The binder here is a nanobody, and it sits on a helical patch of the Peptidase M15C domain-containing protein. The patch has an oily, partly aromatic middle, with acidic residues along one side and a lysine at another edge. Every effect on binding described here comes from a structure prediction model scoring the interface; structures and outcomes alike are computed, not measured.

Target: MKLSEKQIIFSKNIASLIVYADMIGIDLTFGDAFRSESQILLNFFGYKVVKGGLFGVKLVKHRKLSKTLKSLHAKRLAVDFNFFVNGELTYDKEKLLELGEFWEGLHPDNKWGGFWKFLDTPHFQMNN

Starting nanobody: EVQLQASGGGLVQPGGSLRLSCAASGINLRFAILSWYRQAPGKQREVVATIRPGDRTNYQDSVEGRFTISRDMAKNTVYLQMNSLKPEDTAVYFCNAVDARGGFGEYWGQGTQVTVSS

In silico complex, binder last:
């Protein structure tokens, strides 16, 4: 299956997820959807770009924001959300369990980060 | 193929009770919006009760407090408990499902007749 075909399926599944969340009383806002390769490298190696230097920009050391160089966000096959239940921000797995189960039932390649040993409840993806 | 099979209708006296059942196949009711509709002779079909994912329910004003919609995930069946029945409840009753995992496709069961008369 081509990457673009997976991306089309992913986008349609995200639309279904958003509508389903509303039905069960969970309001969503977007977090990260696409993440550039350059941003992945900066996050992994602990740098940021600032103004200055000979060309008007330079790299400076920063804390590492990621433990991986591989991300489905770079392929537009992952999205993060923020969740509000009764107006209160939550990332609790128990409150979001039905949403995660709905997501994984939409497609065999769909994975919710809330089922992972290293818990990542904002994260919804389609494996490549 | 999604199939909905409604049953449990019949003839009862005013003040009596009936329980309608709607057995589903080809759809997981956990992820569905489920409704009972009714149609009396010469009237338009109208929604009576709805249950949504997360067990939120809504009722038509004329049946609230008398009718209860519920579902059994193990049997993949939705119910309508009808108490304190009145002659104006006489109608053909239909179950309806909207499948959130099936692109919000809508499905109807065949009707079951409820008649309330002395």
């Amino acid at each position: 299956m081509k990457l673009s075909e997976k991306q089309i399926i992913f986008s349609k599944n995200i639309a279904s997820l958003i509508v389903y969340a509303d039905m069960i009383g969970i309001d969503l806002t977007f977090g990260d959807a696409f993440r550039s390769e350059s941003q992945i490298l900066l996050n992994f190696f602990g740098y940021k770009v600032v103004k200055g230097g000979l060309f008007g920009v330079k790299l400076v050391k920063h804390r590492k924001l990621s433990k991986t160089l591989k991300s489905l966000h770079a392929k537009r096959l992952a999205v993060d959300f923020n969740f509000f239940v009764n107006g209160e921000l939550t990332y609790d797995k128990e409150k979001l369990l039905e949403l995660g189960e709905f997501w994984e039932g939409l497609h065999p390649d769909n994975k919710w980060g809330g089922f992972w040993k290293f818990l990542d409840t904002p994260h919804f993806q389609m494996n490549n | 193929e999604v199939q909905l099979q409604a049953s449990g209708g019949g003839l009862v006296q005013p003040g009596g009770s009936l329980r309608l059942s709607c057995a589903a196949s080809g759809i997981n009711l956990r992820f569905a919006i489920l409704s009972w509709y009714r149609q009396a002779p010469g009237k338009q079909r109208e929604v009576v009760a709805t249950i949504r994912p997360g067990d939120r329910t809504n009722y038509q004003d004329s049946v609230e407090g008398r009718f209860t919609i519920s579902r059994d995930m193990a049997k993949n069946t939705v119910y309508l408990q009808m108490n304190s029945l009145k002659p104006e409840d006489t109608a053909v009753y239909f179950c309806n499902a909207v499948d959130a995992r099936g692109g919000f496709g809508e499905y109807w069961g065949q009707g079951t007749q409820v008649t309330v008369s002395s």

Binder residues are numbered straight along the chain shown, not by an antibody scheme. In the starting model, three binder loops share the work. In CDR1, Arg30 forms a salt bridge with target Glu101, Phe31 lies against target Tyr20, Glu101 and Phe102, and Ile33 meets target Met23. In CDR2, Pro53 touches target Tyr20. In CDR3, Ala100 contacts target Tyr20 and Phe102, Arg101 covers target Phe102, Gly105 and Leu106, and Phe104 fills in against target Ser16, Val19 and Met23.

## Variant 1: R30L/F31Y/I33L/R101Y

Once the R30L/F31Y/I33L/R101Y variant is considered, binding of the nanobody to the target is expected to decrease relative to the running best, which stays the starting design. The model finds no placement it trusts, so the new contacts can't be read. Leu30 cannot keep the charge pairing with target Glu101, a likely part of the loss, but four substitutions moved together.

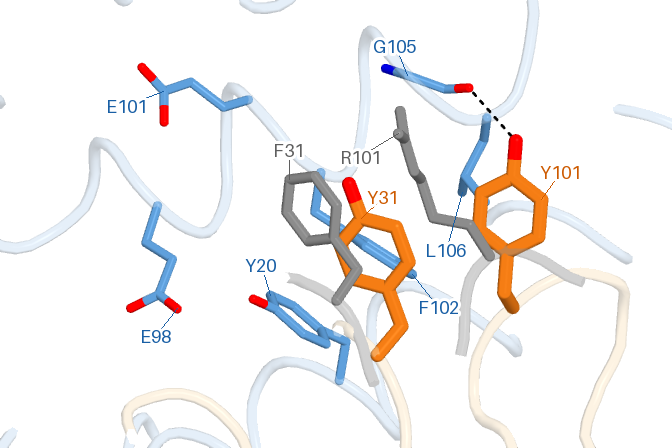
R101Y and F31Y near target Tyr20, Glu101, Phe102 and Leu106, with the old side chains gray, the new ones orange and the target's residues blue. Each close-up shows one of several predicted models, with close polar atoms joined by dashes; some don't hold up in repeat predictions, and the text doesn't count them.

## Variant 2: G54R/A100P/R101L

G54R/A100P/R101L: a better binder, by prediction, and the new running best. CDR2 residue 54 goes from grazing target Ile24 and Glu98 to a salt bridge with Glu98. Pro100 and Leu101 keep the target contacts of the residues they replace, and Pro53 adds target Ile24. The new charge pair probably helps, though the three substitutions aren't separated.

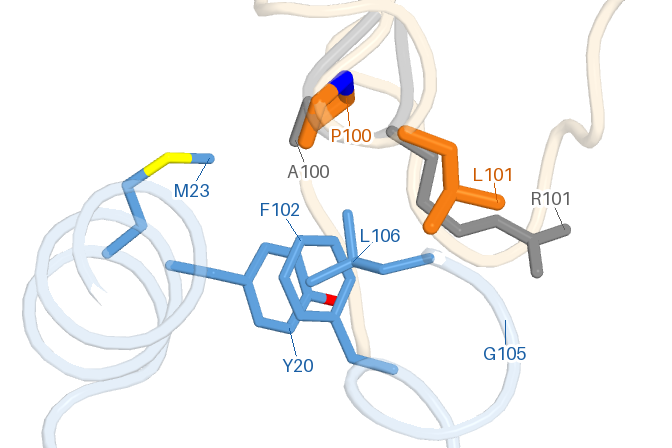
R101L and A100P beside target Tyr20, Phe102, Gly105 and Leu106.

## Variant 3: F31D/P100S/L101Y

Checked F31D/P100S/L101Y in silico; it looks like a severe binder downgrade, so the running best stands. Before the change, Phe31, Pro100 and Leu101 all lean on target Phe102, and the first two also on Tyr20. Afterwards the predicted pose is too uncertain to interpret. Asp31 would put a negative charge where Phe31 sat beside target Glu101, a plausible contributor.

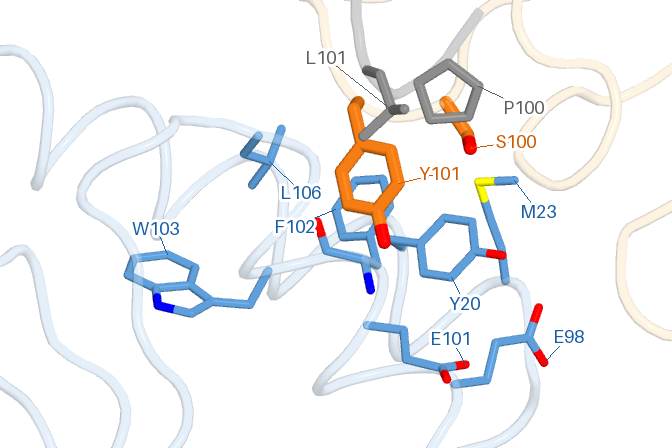
P100S and L101Y, laid onto the earlier design's pose, near target Tyr20, Phe102 and Leu106.

## Variant 4: R30L/P100V

Once the R30L/P100V variant is considered, binding is expected to fall far below the running best, which is kept. Arg30 holds target Glu101 through charge and packing, while Pro100 rests on target Tyr20 and Phe102. The variant yields no dependable pose. Leucine is again uncharged opposite Glu101, which may be part of it; P100V could matter just as much.

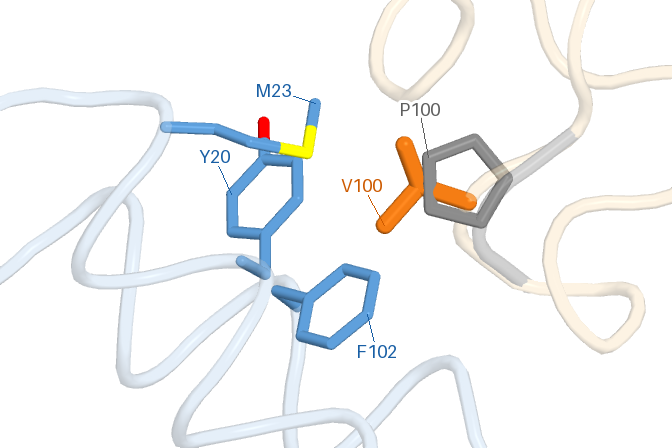
P100V, laid onto the earlier design's pose, near target Tyr20, Met23 and Phe102.

## Variant 5: R30N/F31I

R30N/F31I: a much worse binder, as modelled, and the running best doesn't change. Asn30 is polar but has no charge to offer target Glu101, and Ile31 is oily but lacks the aromatic ring that Phe31 sets against target Tyr20 and Phe102. Either loss could contribute. The interface isn't predicted confidently enough to apportion blame.

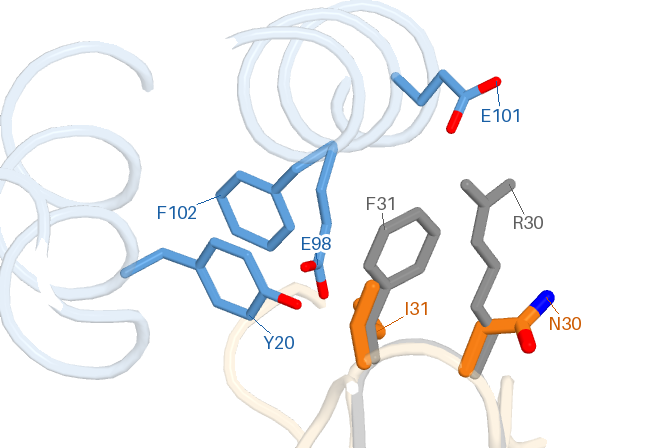
F31I and R30N, laid onto the earlier design's pose, near target Tyr20, Glu98, Glu101 and Phe102.

## Variant 6: V98I/G105A

Checked V98I/G105A in silico; it looks like a binder upgrade, and it becomes the running best. Neither CDR3 position has a lasting contact with the target before or after the change. Both substitutions add a little nonpolar bulk, but the contacts don't explain the predicted gain, nor which of the two matters.

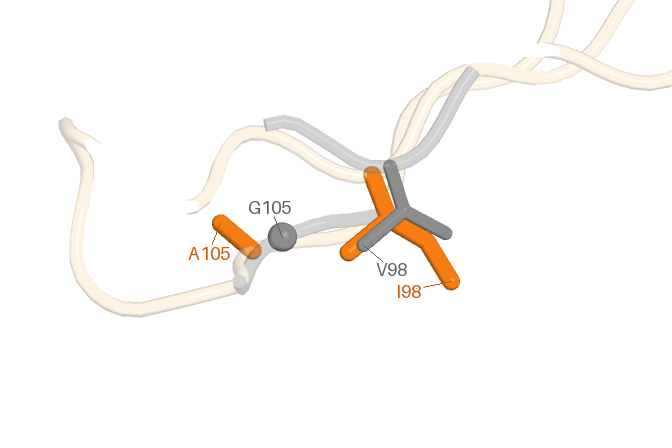
V98I and G105A, with no target residue close enough to be drawn.

## Variant 7: N28G/R56K/L101A

Once the N28G/R56K/L101A variant is considered, binding is expected to decrease relative to the running best, which is retained. Leu101 covers target Phe102, Gly105 and Leu106; Ala101 only grazes Phe102 and Leu106, probably because it is too small. Arg54 also loses its hydrogen bond to the backbone of target Ile24. Residue 28 has no steady contact either way, and residue 56 gives up just a marginal touch on target Met23.

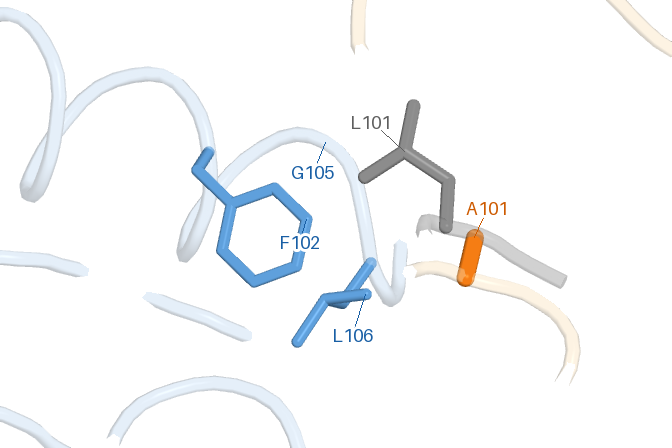
L101A beside target Phe102, Gly105 and Leu106.

## Variant 8: F31N/I33T/R54L/L101F

F31N/I33T/R54L/L101F: a far worse binder, the model predicts, so the running best holds. At stake are Phe31's aromatic contacts, Ile33's packing on target Met23, Arg54's salt bridge with target Glu98 and Leu101's cover over target Phe102. No reliable pose comes back. Leu54 cannot carry the charge, and Asn31 and Thr33 are more polar than what they replace; any of these may hurt.

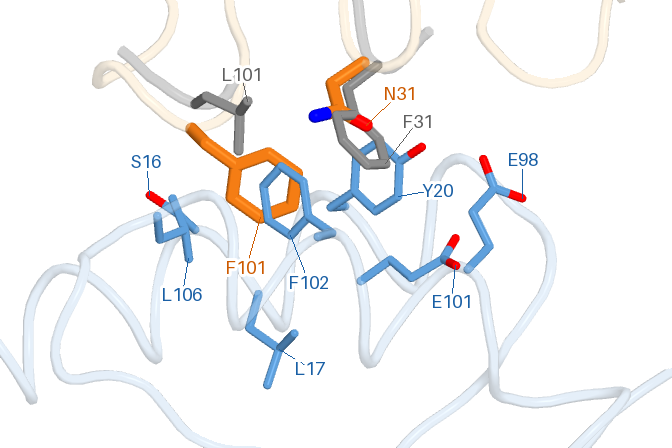
L101F and F31N, laid onto the earlier design's pose, near target Tyr20, Glu101, Phe102 and Leu106.

## Variant 9: R52I/R54G/L101R

Checked R52I/R54G/L101R in silico; it looks like a large binder downgrade, and the running best remains. Gly54 has no side chain to pair with target Glu98, a likely cost. Arg101 returns to a spot where the starting design tolerated it, so arginine there need not be fatal alone. Arg52 had no steady target contact to lose, and the variant's own pose is unclear.

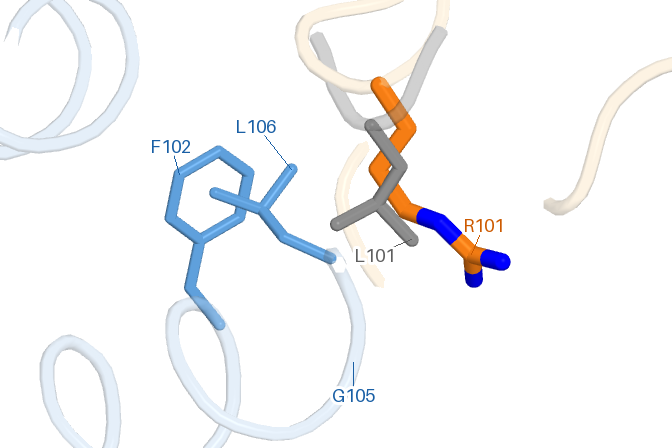
L101R beside target Phe102, Gly105 and Leu106.

## Variant 10: L29F/P100A/G102R

Once the L29F/P100A/G102R variant is considered, binding is expected to stay level with the running best, which therefore stays put. Ala100 keeps the same target partners as Pro100, Tyr20 and Phe102, which fits a small nonpolar residue being enough here. Residues 29 and 102 touch nothing steadily before or after.

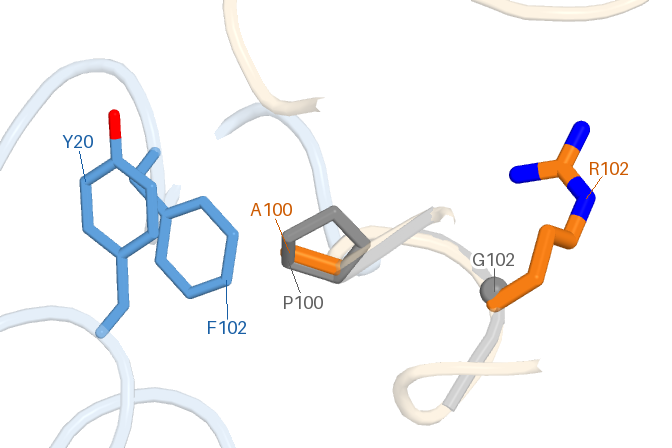
P100A and G102R, with target Tyr20 and Phe102.

## Variant 11: R52K/R56K/G102K

R52K/R56K/G102K: a better binder, by prediction, and the new running best. Positions 52 and 102 lack steady target contacts throughout, and Lys56 drops the faint touch Arg56 had on target Met23. Positive charge is kept at 52 and 56 and added at 102, but nothing in the contacts accounts for the gain.

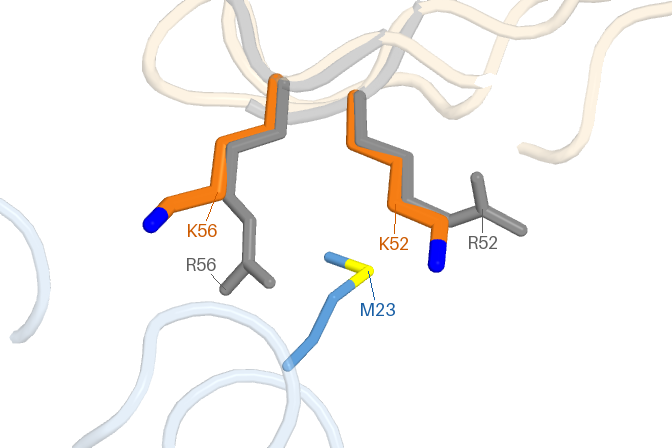
R56K and R52K, with target Met23.

## Variant 12: R30Y/P53M/R54Y

Checked R30Y/P53M/R54Y in silico; it looks like a drastic binder downgrade, leaving the running best in place. The pose shifts. Tyr30 and Tyr54 both hydrogen-bond to target Glu101, Met53 moves onto target Glu98, and Lys56 picks up a salt bridge with Glu98. In exchange, the Arg30 and Arg54 salt bridges go, as does Phe31's contact with target Tyr20. Swapping charge pairs for neutral tyrosines probably costs more than the new contacts return.

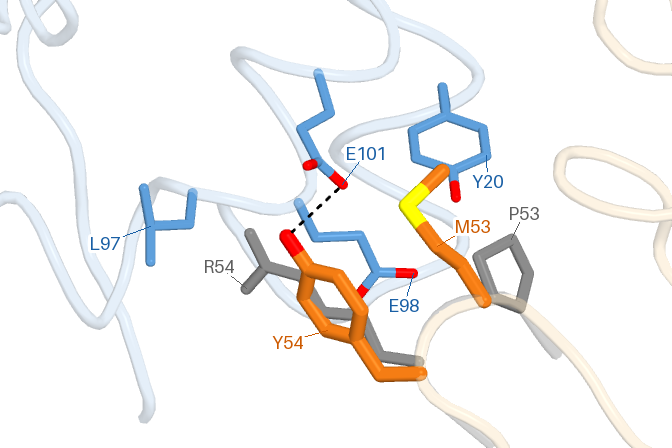
R54Y and P53M near target Tyr20, Glu98 and Glu101, with the old binder laid onto the new pose.

## Variant 13: R30K/P53F/F104S

Once the R30K/P53F/F104S variant is considered, binding is expected to drop far below the running best, which is unchanged. The binder settles differently. Lys30 merely brushes target Gly105 and loses Glu101, despite keeping its charge. Phe53 gains packing on target Tyr20, Glu101 and Phe102, plus a hydrogen bond from its backbone to Tyr20. Ser104 barely reaches target Val19, where Phe104 had covered Ser16 and Val19; a small polar residue likely fills that spot poorly.

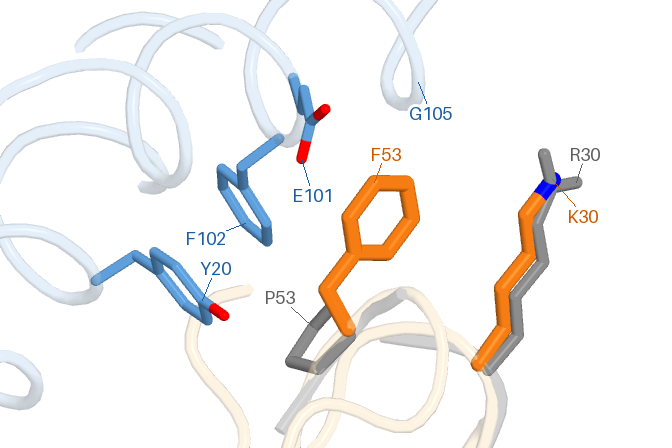
P53F and R30K near target Tyr20, Glu101, Phe102 and Gly105, with the old binder laid onto the new pose.

## Variant 14: N28G/L29F/N58S/G103R

N28G/L29F/N58S/G103R: a better binder, as computed, and it takes over as the running best. The visible change is in CDR3, where Gly103 only skimmed target Ser16 and Arg103 now packs against target Lys12. Both are positively charged, so charge attraction isn't the reason; the longer side chain's added reach may be. The other three positions show no steady contact, and their share is unknown.

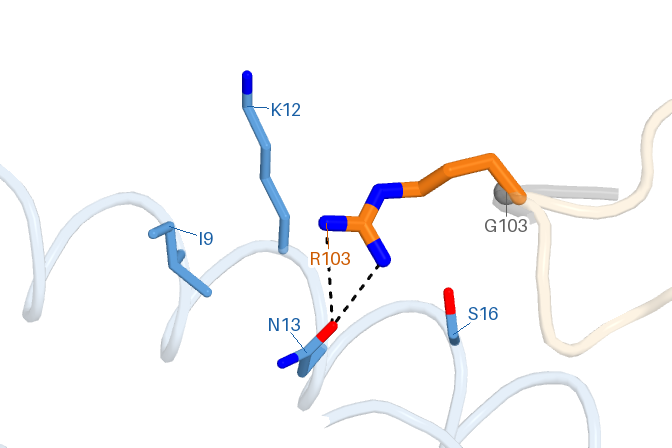
G103R near target Ile9, Lys12, Asn13 and Ser16.

## Variant 15: L101I/R103Q/F104V

Checked L101I/R103Q/F104V in silico; it looks like a very large binder downgrade, and the running best is kept. Phe104 now spans target Ser16, Val19 and Tyr20, and Val104 is smaller and has no ring, so lost coverage is a fair guess. Ile101 and Gln103 changed too, and without a confident pose they can't be ruled out.

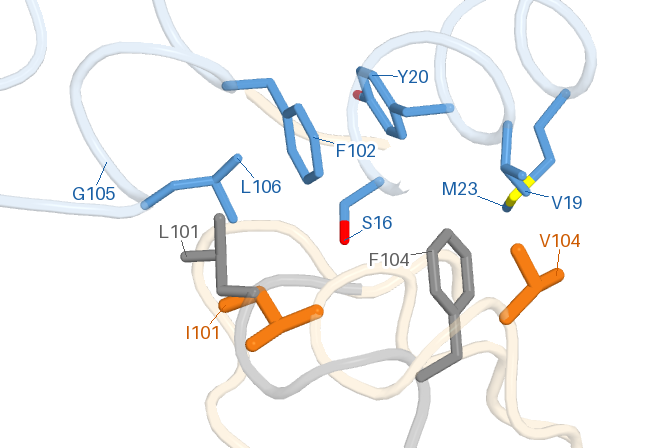
F104V and L101I near target Val19, Tyr20, Phe102 and Leu106.

## Variant 16: R103G/F104R

Once the R103G/F104R variant is considered, binding is expected to sink far below the running best, which stays. Glycine at 103 was present in earlier running bests, so F104R is the likelier problem: it puts a charge where an aromatic ring met target Val19 and Tyr20. That remains an inference, since the predicted pose can't be trusted.

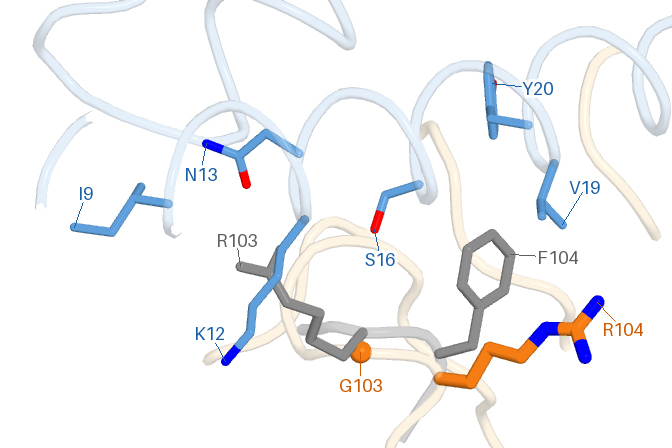
F104R and R103G, laid onto the earlier design's pose, near target Lys12, Ser16, Val19 and Tyr20.

## Variant 17: I33N/P100R/F104R

I33N/P100R/F104R: a far worse binder, by prediction, so the running best survives. Three nonpolar contacts, Ile33 on target Met23, Pro100 on Tyr20 and Phe102, and Phe104 on Ser16, Val19 and Tyr20, are replaced by polar or charged side chains. That mismatch with an oily surface probably explains much of the drop, though no trustworthy pose shows how.

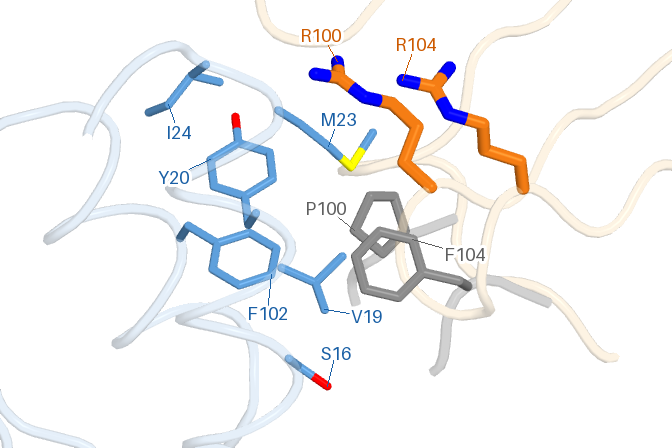
P100R and F104R near target Val19, Tyr20, Met23 and Phe102.

## Where the design ends up

The best design overall is the N28G/L29F/N58S/G103R variant, with all the substitutions carried into it. It is predicted to bind far better than the start, with a confident interface.

Final nanobody: EVQLQASGGGLVQPGGSLRLSCAASGIGFRFAILSWYRQAPGKQREVVATIKPRDKTSYQDSVEGRFTISRDMAKNTVYLQMNSLKPEDTAVYFCNAIDPLKRFAEYWGQGTQVTVSS

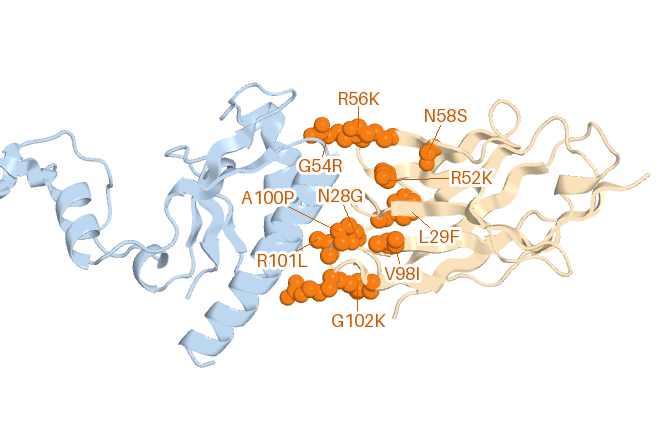
The whole final complex, with the target pale blue, the binder pale orange and the side chains that differ from the start as orange spheres.

## What this target wants from a binder

The predictions favor an oily centre with charge at the rim. At binder position 31, keep Phe against target Tyr20 and Phe102; every variant that changes it is predicted to be worse, though never in isolation. Position 104 also favors Phe: Ser, Val and Arg all appear in much weaker variants. Keep Ile33 on target Met23, with the same caution.

At the acidic side, Arg30 facing target Glu101 and Arg54 facing Glu98 look valuable. Neutral replacements come out worse at both, and even Lys30 loses its partner. Position 101 favors Leu, as Ala gives up contact, while position 100 accepts Pro or Ala but appears in poor variants with Ser, Val or Arg. Arg103 is a reasonable addition near target Lys12.

Avoid polar or charged residues in the oily centre and uncharged ones opposite the two glutamates. Some predicted gains, such as V98I/G105A and R52K/R56K/G102K, come without contacts to explain them, so treat those as observations, not rules.